# Side-chain replacements in a minibinder against a DUF4259 protein

The target was a DUF4259 domain-containing protein from Micrococcaceae.

Target sequence: MSTLSEFFIADHRSAVAHAKALDARTAPPAQLPRLEVPDLTDLDVEILAELAAKTVHATGTECELGLVDIELDTLFVVPEAVSAVFAELKDLEDQEEVAVLAADWARTEEMATTAEVTEPLVRALSELASGADEDAMINLYFWAE

Starting binder: SYSDAGYTVVVNAYADAQGDVLATGQVYKSDGDNSEAVRARKRELFKKYARKEADELRALLAQ

The predicted pose of the binder on its target:
């Protein structure tokens, strides 16, 4: 019943190879830093990005995920500004703000779940997003079947 | 960027360290609609203009 989805850190070429293996349900060619999260869509992630941007006072951040490959419909890139917003969450002085964000996301019609599910996800995503490095062309990607 | 029937298509094409041309992009609808049908159309528009940009960059690099 669950759909597969995950975040991972890679350069562009590695991201495409990883996503092709995920599409085919085969072992990825390399071990990449990743966070498996079932049942997310690109829209769910964009909603989280909007909420996270408000939380870090970066309202106006372009939160739509980027498109990556003309042959893959399942792979998205998280824009650098959005991955930076995600990475900042673990560093906020008032960590209650992250708990509120996760609860707000859980209550959206799209997610329709509980903060027990979303809070550990948001915190893990913040740690993973810290691996993005625009200068090295290393991005946060999102894959969903 | 490109304008196509109420969409704006932004494509970034570049050559990677191996010399292959890669492209990423974003597509926005002017009224902000982001329904499933619009998202499918955004994918199609990206494919159209990303192929165009990648082909142009390959031609430039072959000079």
């Amino acid at each position: 019943m669950s759909t597969l989805s995950e975040f991972f850190i890679a350069d562009h070429r590695s991201a495409v190879a990883h996503a092709k293996a995920l599409d085919a349900r085969t072992a990825p060619p390399a071990q990449l830093p990743r966070l498996e999260v079932p049942d997310l869509t690109d829209l769910d992630v964009e909603i989280l990005a909007e909420l996270a941007a408000k939380t870090v006072h970066a309202t106006g951040t372009e939160c739509e995920l980027g498109l990556v490959d003309i042959e893959l419909d399942t792979l998205f890139v998280v824009p650098e500004a959005v991955s930076a917003v995600f990475a900042e969450l673990k560093d906020l002085e008032d960590q209650e703000e992250v708990a509120v964000l996760a609860a707000d996301w859980a209550r959206t019609e799209e997610m329709a779940t509980t903060a027990e599910v979303t809070e550990p996800l948001v915190r893990a995503l913040s740690e993973l997003a810290s691996g993005a490095d625009e200068d090295a062309m290393i991005n946060l990607y999102f894959w969903a079947e | 960027s490109y304008s196509d029937a109420g969409y704006t298509v932004v494509v970034n094409a570049y050559a990677d360290a191996q010399g292959d041309v890669l492209a990423t992009g974003q597509v926005y609808k002017s009224d902000g609609d982001n329904s499933e049908a619009v998202r499918a159309r955004k994918r199609e528009l990206f494919k159209k203009y990303a192929r165009k940009e990648a082909d142009e960059l390959r031609a430039l690099l072959a000079q």

Every structure and binding effect described here was computed, and none was measured.

## R39K/F46M

The first candidate changed two residues in the binder's helix. R39 formed salt bridges with target D42 and E46 and leaned against target L43, while F46 covered target L67, V68, D69 and I70.

The prediction marked R39K/F46M as probably a worse binder than the starting design, which remained the baseline. The candidate could not be placed reliably on the target. Lysine offers fewer hydrogen bonds than arginine and methionine lacks a broad ring, so either replacement could have been responsible.

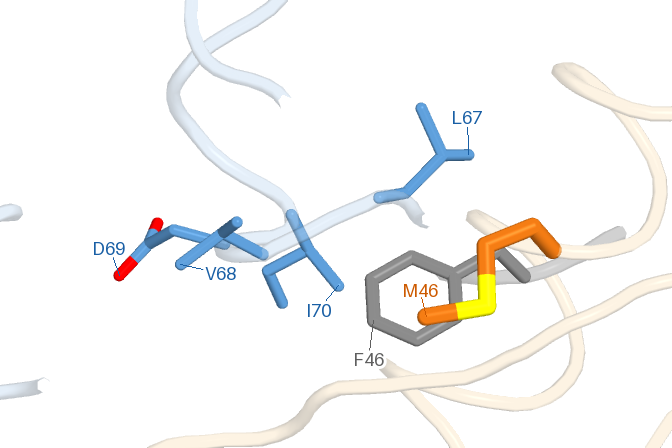
F46M beside target L67, V68, D69 and I70, with the old side chain gray, the new one orange and target residues blue. In every panel, a dashed line is a polar contact in that particular model; only those that persist from model to model count as bonds in the text.

## R39H

This candidate replaced only R39, the binder's link to target D42, L43 and E46.

For the R39H variant, the modelled interface bound worse, and the baseline stood. Again, no dependable bound arrangement emerged. Histidine is shorter than arginine and mostly uncharged at neutral pH, so it probably could not bridge the two acids.

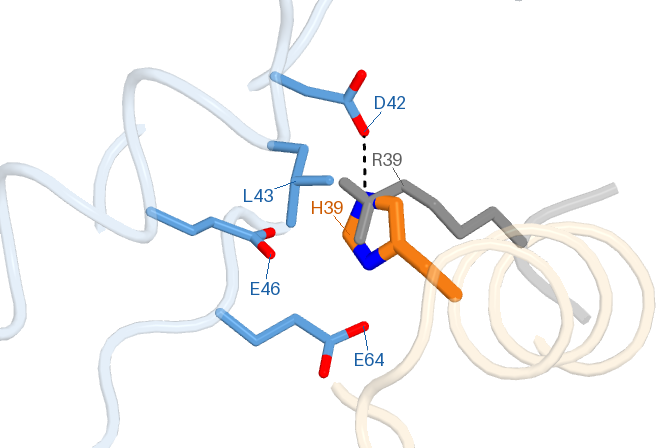
R39H with target D42, L43, E46 and E64.

## Q18Y/F46I

Binder Q18, in a loop, lay against target R13 and hydrogen-bonded to it. F46 rested on the target's L67–I70 stretch.

Where Q18Y/F46I was made, predicted affinity slipped, and the pair was dropped. The binding position was too uncertain to read contacts from. Branched isoleucine may have covered less surface than phenylalanine, but the tyrosine's effect could not be separated out.

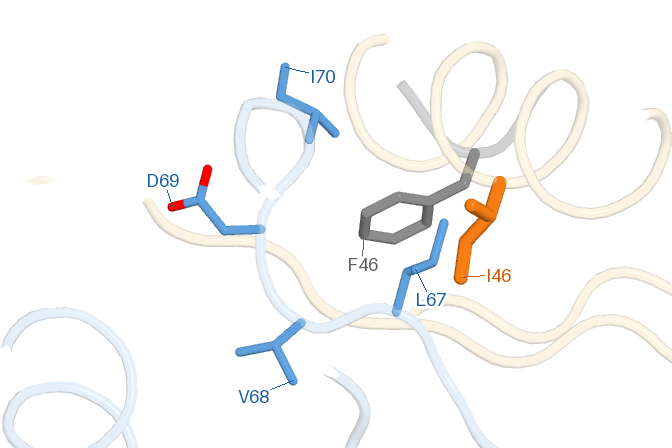
F46I with target L67, V68, D69 and I70.

## Q26M

On the binder's third strand, Q26 hydrogen-bonded to the backbone of target E64 and touched target G66.

On evaluation, Q26M was predicted to bind more strongly and became the new baseline. The methionine settled against target E64 and L65. A flexible, nonpolar side chain may have suited this spot because it could reach the leucine and cost less to remove from water than an amide.

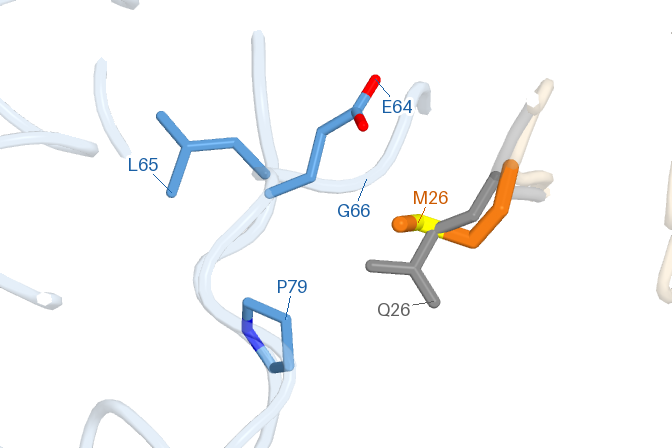
Q26M with target E64, L65, G66 and P79.

## D33S

Binder D33 sat in a loop and had no lasting contact with the target.

The bottom line on D33S was that predicted binding was essentially unaffected, so the baseline kept only Q26M. Serine made no consistent contact either. The charge was probably too far from the interface to matter.

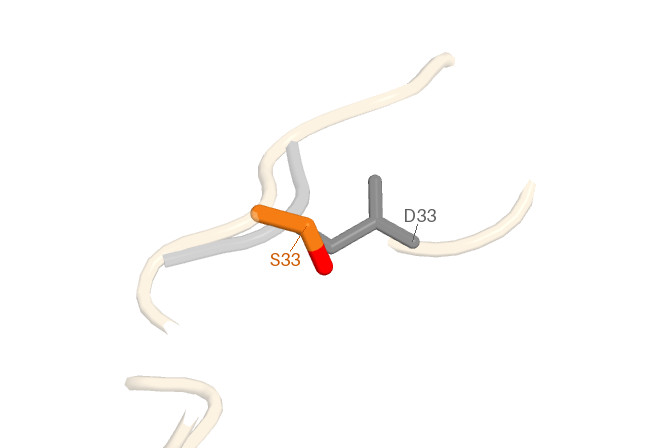
D33S, with no target residue near enough to draw.

## V27D/K47E

Binder V27, on the third strand, grazed target E64 and L67. In the helix, K47 lay against target I70 and formed a salt bridge with target D73.

V27D/K47E came out of the calculation as probably a much worse binder and was discarded. No trustworthy complex was obtained. Both replacements put negative charge near an acidic target surface, making repulsion a plausible cause, although aspartate could also have weakened the strand.

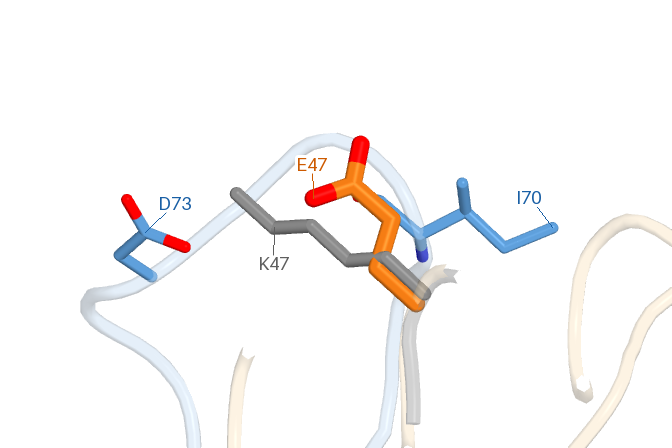
K47E with target I70 and D73, the variant laid onto the earlier design's pose.

## A13V/K52L

Neither A13, on the binder's second strand, nor K52, in its helix, touched the target consistently.

For the A13V/K52L variant, the interface was predicted to bind far better, and both replacements joined Q26M in the baseline. The new residues also stayed clear of the target, but contacts changed elsewhere. Binder A23 gained a backbone-to-backbone hydrogen bond with target D69 and touched target I70. Binder L22 reached target R13, while binder Q18 lost its hydrogen bond to that arginine.

Valine favors strands and leucine suits helices, so the pair may have steadied the fold and aligned the third strand with the target. Neither was tested alone.

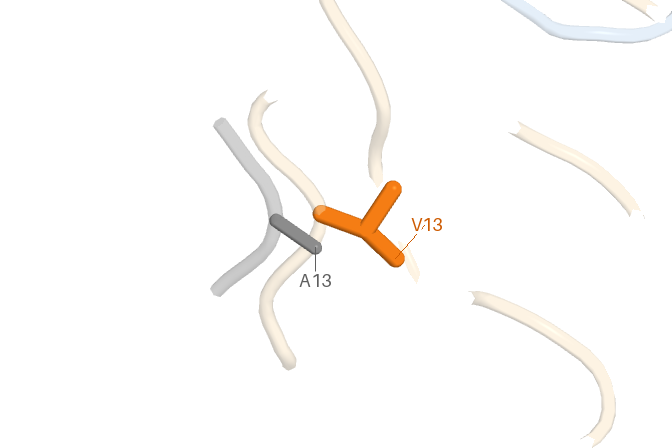
A13V, with no target residue near enough to draw.

## D16Y

D16, on the binder's second strand, formed a salt bridge with target R13.

With D16Y, computed affinity fell steeply, and the aspartate was kept. Tyrosine touched target H12 and R13 and hydrogen-bonded to H12, and binder N34 gained a hydrogen bond to target E46. However, the salt bridge was gone, as were the hydrogen bonds from binder Y14 to target H12 and from binder A23 to target D69. The ring apparently could not make up for the lost charge pair and the disturbed strand contact.

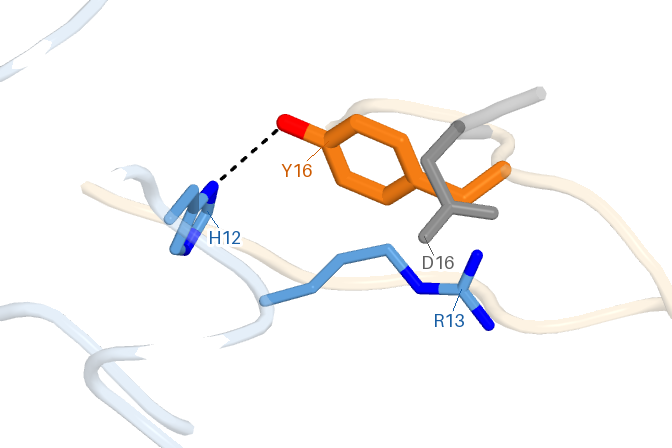
D16Y with target H12 and R13.

## R51W

R51, in the binder's helix, rested against target I70 and formed a salt bridge with target E71.

The R51W candidate was predicted to bind more weakly than the baseline and was set aside. Tryptophan only brushed target I70. Binder T24 lost contact with target V68, and binder R43 lost both its contact with target L67 and its hydrogen bond to the V68 backbone. Arginine probably fitted because its stem could meet the isoleucine while its charged tip reached the glutamate.

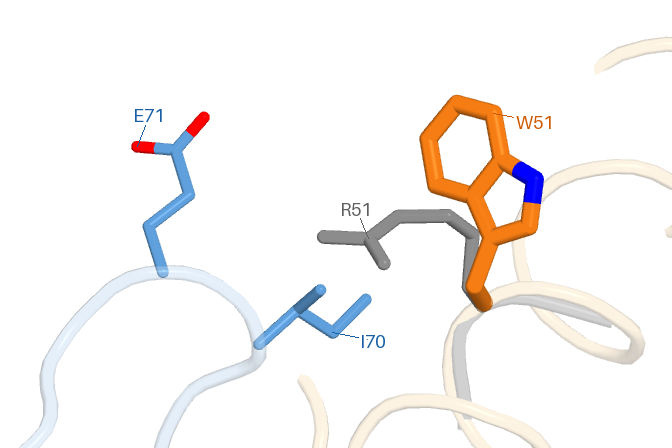
R51W with target I70 and E71.

## Y14Q

Binder Y14, on the second strand, leaned on target H12 and hydrogen-bonded to it.

In sum, Y14Q left predicted binding about the same, and the baseline retained tyrosine. Glutamine made no persistent target contact, and binder L22 drew away from target R13. This suggested that the tyrosine's contact with H12 was dispensable.

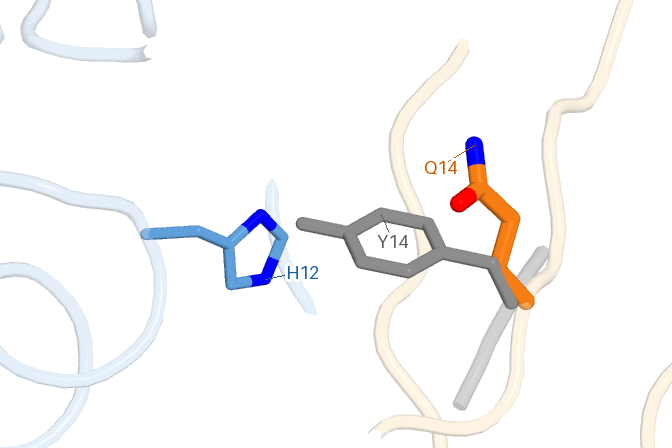
Y14Q with target H12.

## F46L/A50M

These binder residues sat one helical turn apart. In the baseline, F46 covered target L67, V68 and D69, and A50 touched target I70.

The model flagged F46L/A50M as probably a far worse binder, and neither replacement was retained. Leucine reached only target L67, while methionine met L67 and I70. Binder M26 and R43 picked up contacts, but binder A23 lost its hold on target D69 and I70. The smaller leucine may have left a gap, or the longer methionine may have nudged the target away from the binder's strand.

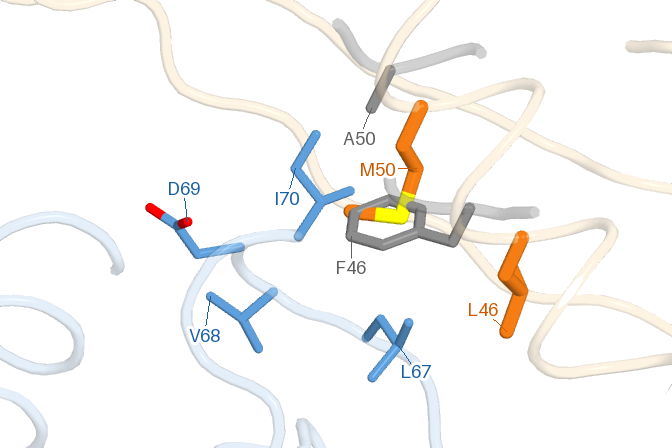
F46L/A50M with target L67, V68, D69 and I70.

## Y14F

This replacement removed just the hydroxyl from binder Y14, the residue that hydrogen-bonded to target H12 and lay against it.

For Y14F, the computed interface bound worse, leaving the baseline unchanged. Phenylalanine made only glancing contact with H12, and binder T24 and R43 lost contacts with target V68. Since glutamine had given up H12 without a predicted penalty, the missing hydrogen bond alone did not explain the result. The position may simply prefer a polar group.

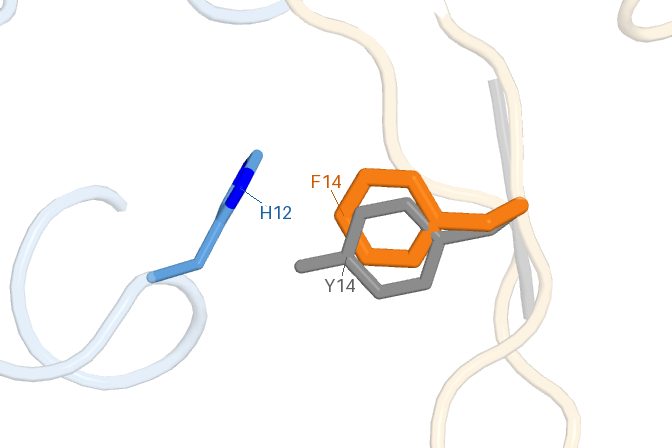
Y14F with target H12.

## R39I/F46V

Binder R39 paired with target D42 and E46 and touched target L43, while binder F46 spanned target L67 to D69.

Once R39I/F46V was introduced, predicted affinity dropped sharply, and the candidate was abandoned. Its placement on the target was unresolved. Isoleucine cannot form salt bridges, valine is much smaller than phenylalanine, and both are less suited to helices than to strands. Any of these could have contributed.

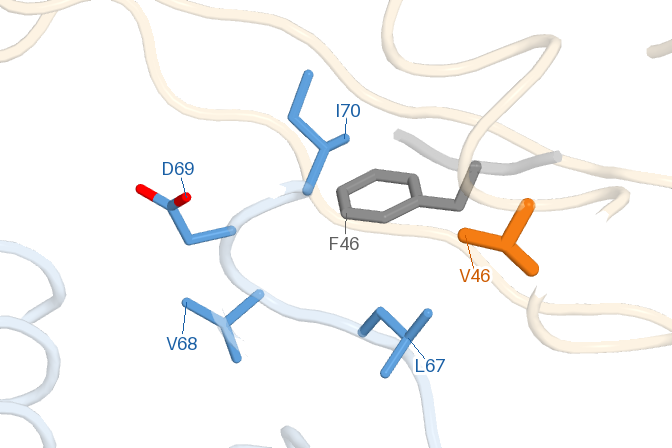
F46V with target L67, V68, D69 and I70.

## M26F/N34F

Binder M26 lay against target E64 and L65, and the binder's loop residue N34 only skimmed target E46.

When evaluated, M26F/N34F was predicted to bind much more weakly than the baseline, so it went no further. F26 touched target L65, G66 and P79, and F34 met target L43. Meanwhile, binder R39 lost its contact with L43, and the backbone bond between binder A23 and target D69 disappeared. One or both rigid rings may have made room for themselves at the expense of more useful contacts.

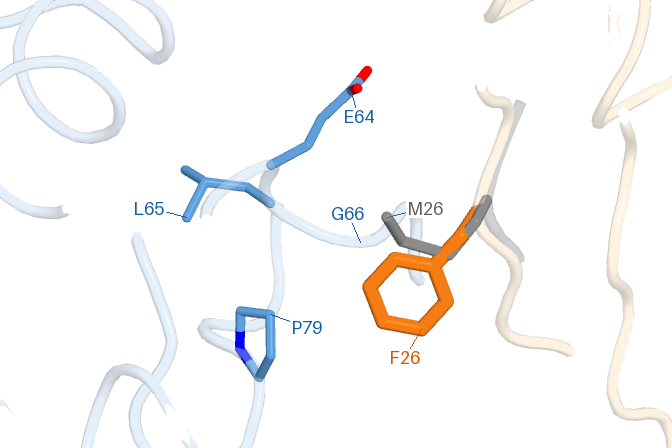
M26F with target E64, L65, G66 and P79.

## K47L

In the baseline, binder K47 touched target I70, hydrogen-bonded to the backbone of target E71 and formed a salt bridge with target D73.

The verdict on K47L was poorer predicted binding, and lysine stayed. Leucine kept only the I70 contact. Binder R51 gained a hydrogen bond to the I70 backbone, but binder A23 and A50 lost touch with that residue. As at position 51, a nonpolar side chain seemed to do only part of the job of a long, positive one.

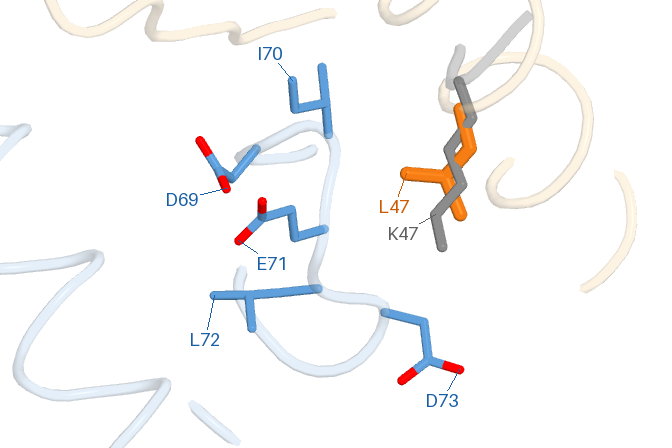
K47L with target D69, I70, E71, L72 and D73.

## R43W/A54M

R43, in the binder's helix, touched target L67 and D73 and hydrogen-bonded to the backbone of target V68, L72, D73 and L75. Further along the helix, A54 just reached target I70.

R43W/A54M was rated in the prediction as probably a much worse binder and was not adopted. Tryptophan lay against target L67, I70, L72 and D73, and methionine met I70. The arginine's backbone hydrogen bonds vanished, along with binder A23's contacts to target D69 and I70. Losing that polar network was a likely cause, though the methionine may have shared the blame.

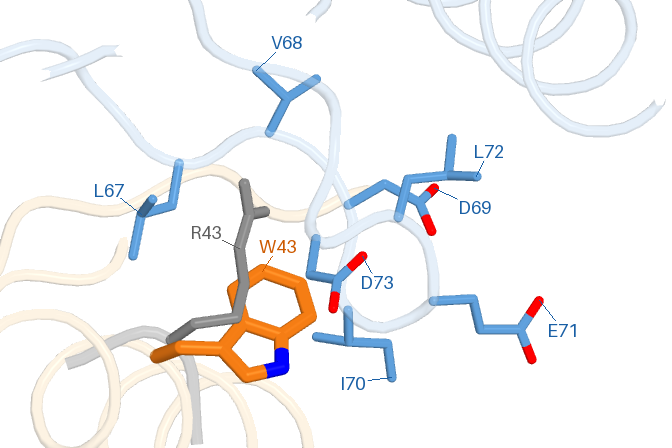
R43W with target L67, V68, D69, I70, E71, L72 and D73.

## The design with A13V/Q26M/K52L

The best design carried A13V/Q26M/K52L. It was predicted to bind far better than the starting binder, and its interface was modelled with confidence.

Final binder: SYSDAGYTVVVNVYADAQGDVLATGMVYKSDGDNSEAVRARKRELFKKYARLEADELRALLAQ

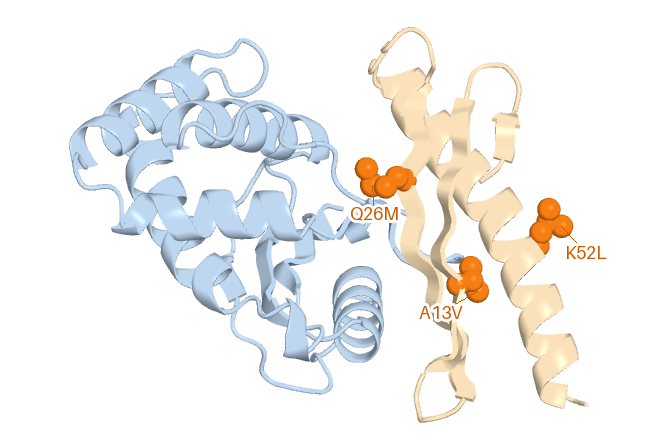
The whole final complex, with the target pale blue, the binder pale orange and the side chains that differ from the start as orange spheres.

## What this target wants from a binder

The predictions favored a strand lying along the target's backbone, with binder G25 bonded to target L67 and binder A23 to target D69. Methionine suited binder position 26, beside target E64 and L65. Behind the interface, V13 and L52 were favored as a pair.

On the binder's helix, the models favored long, positive side chains: R39 for target D42 and E46, K47 for target D73, and R51 for target E71. Binder K42, paired with target E64, went untested. R43 bonded to the target loop's backbone, and F46 supplied a broad ring over target L67 to D69. Every candidate that changed either was predicted to bind worse, although each carried a second replacement.

Near target R13, the preferred charge was negative, supplied by binder D16 alongside the untested D20. Binder position 14, facing target H12, accepted tyrosine or glutamine better than phenylalanine.

The predictions argued against adding acids near the target's acidic loop, trading salt bridges for nonpolar bulk, and making replacements that disturbed the backbone pairing at binder A23.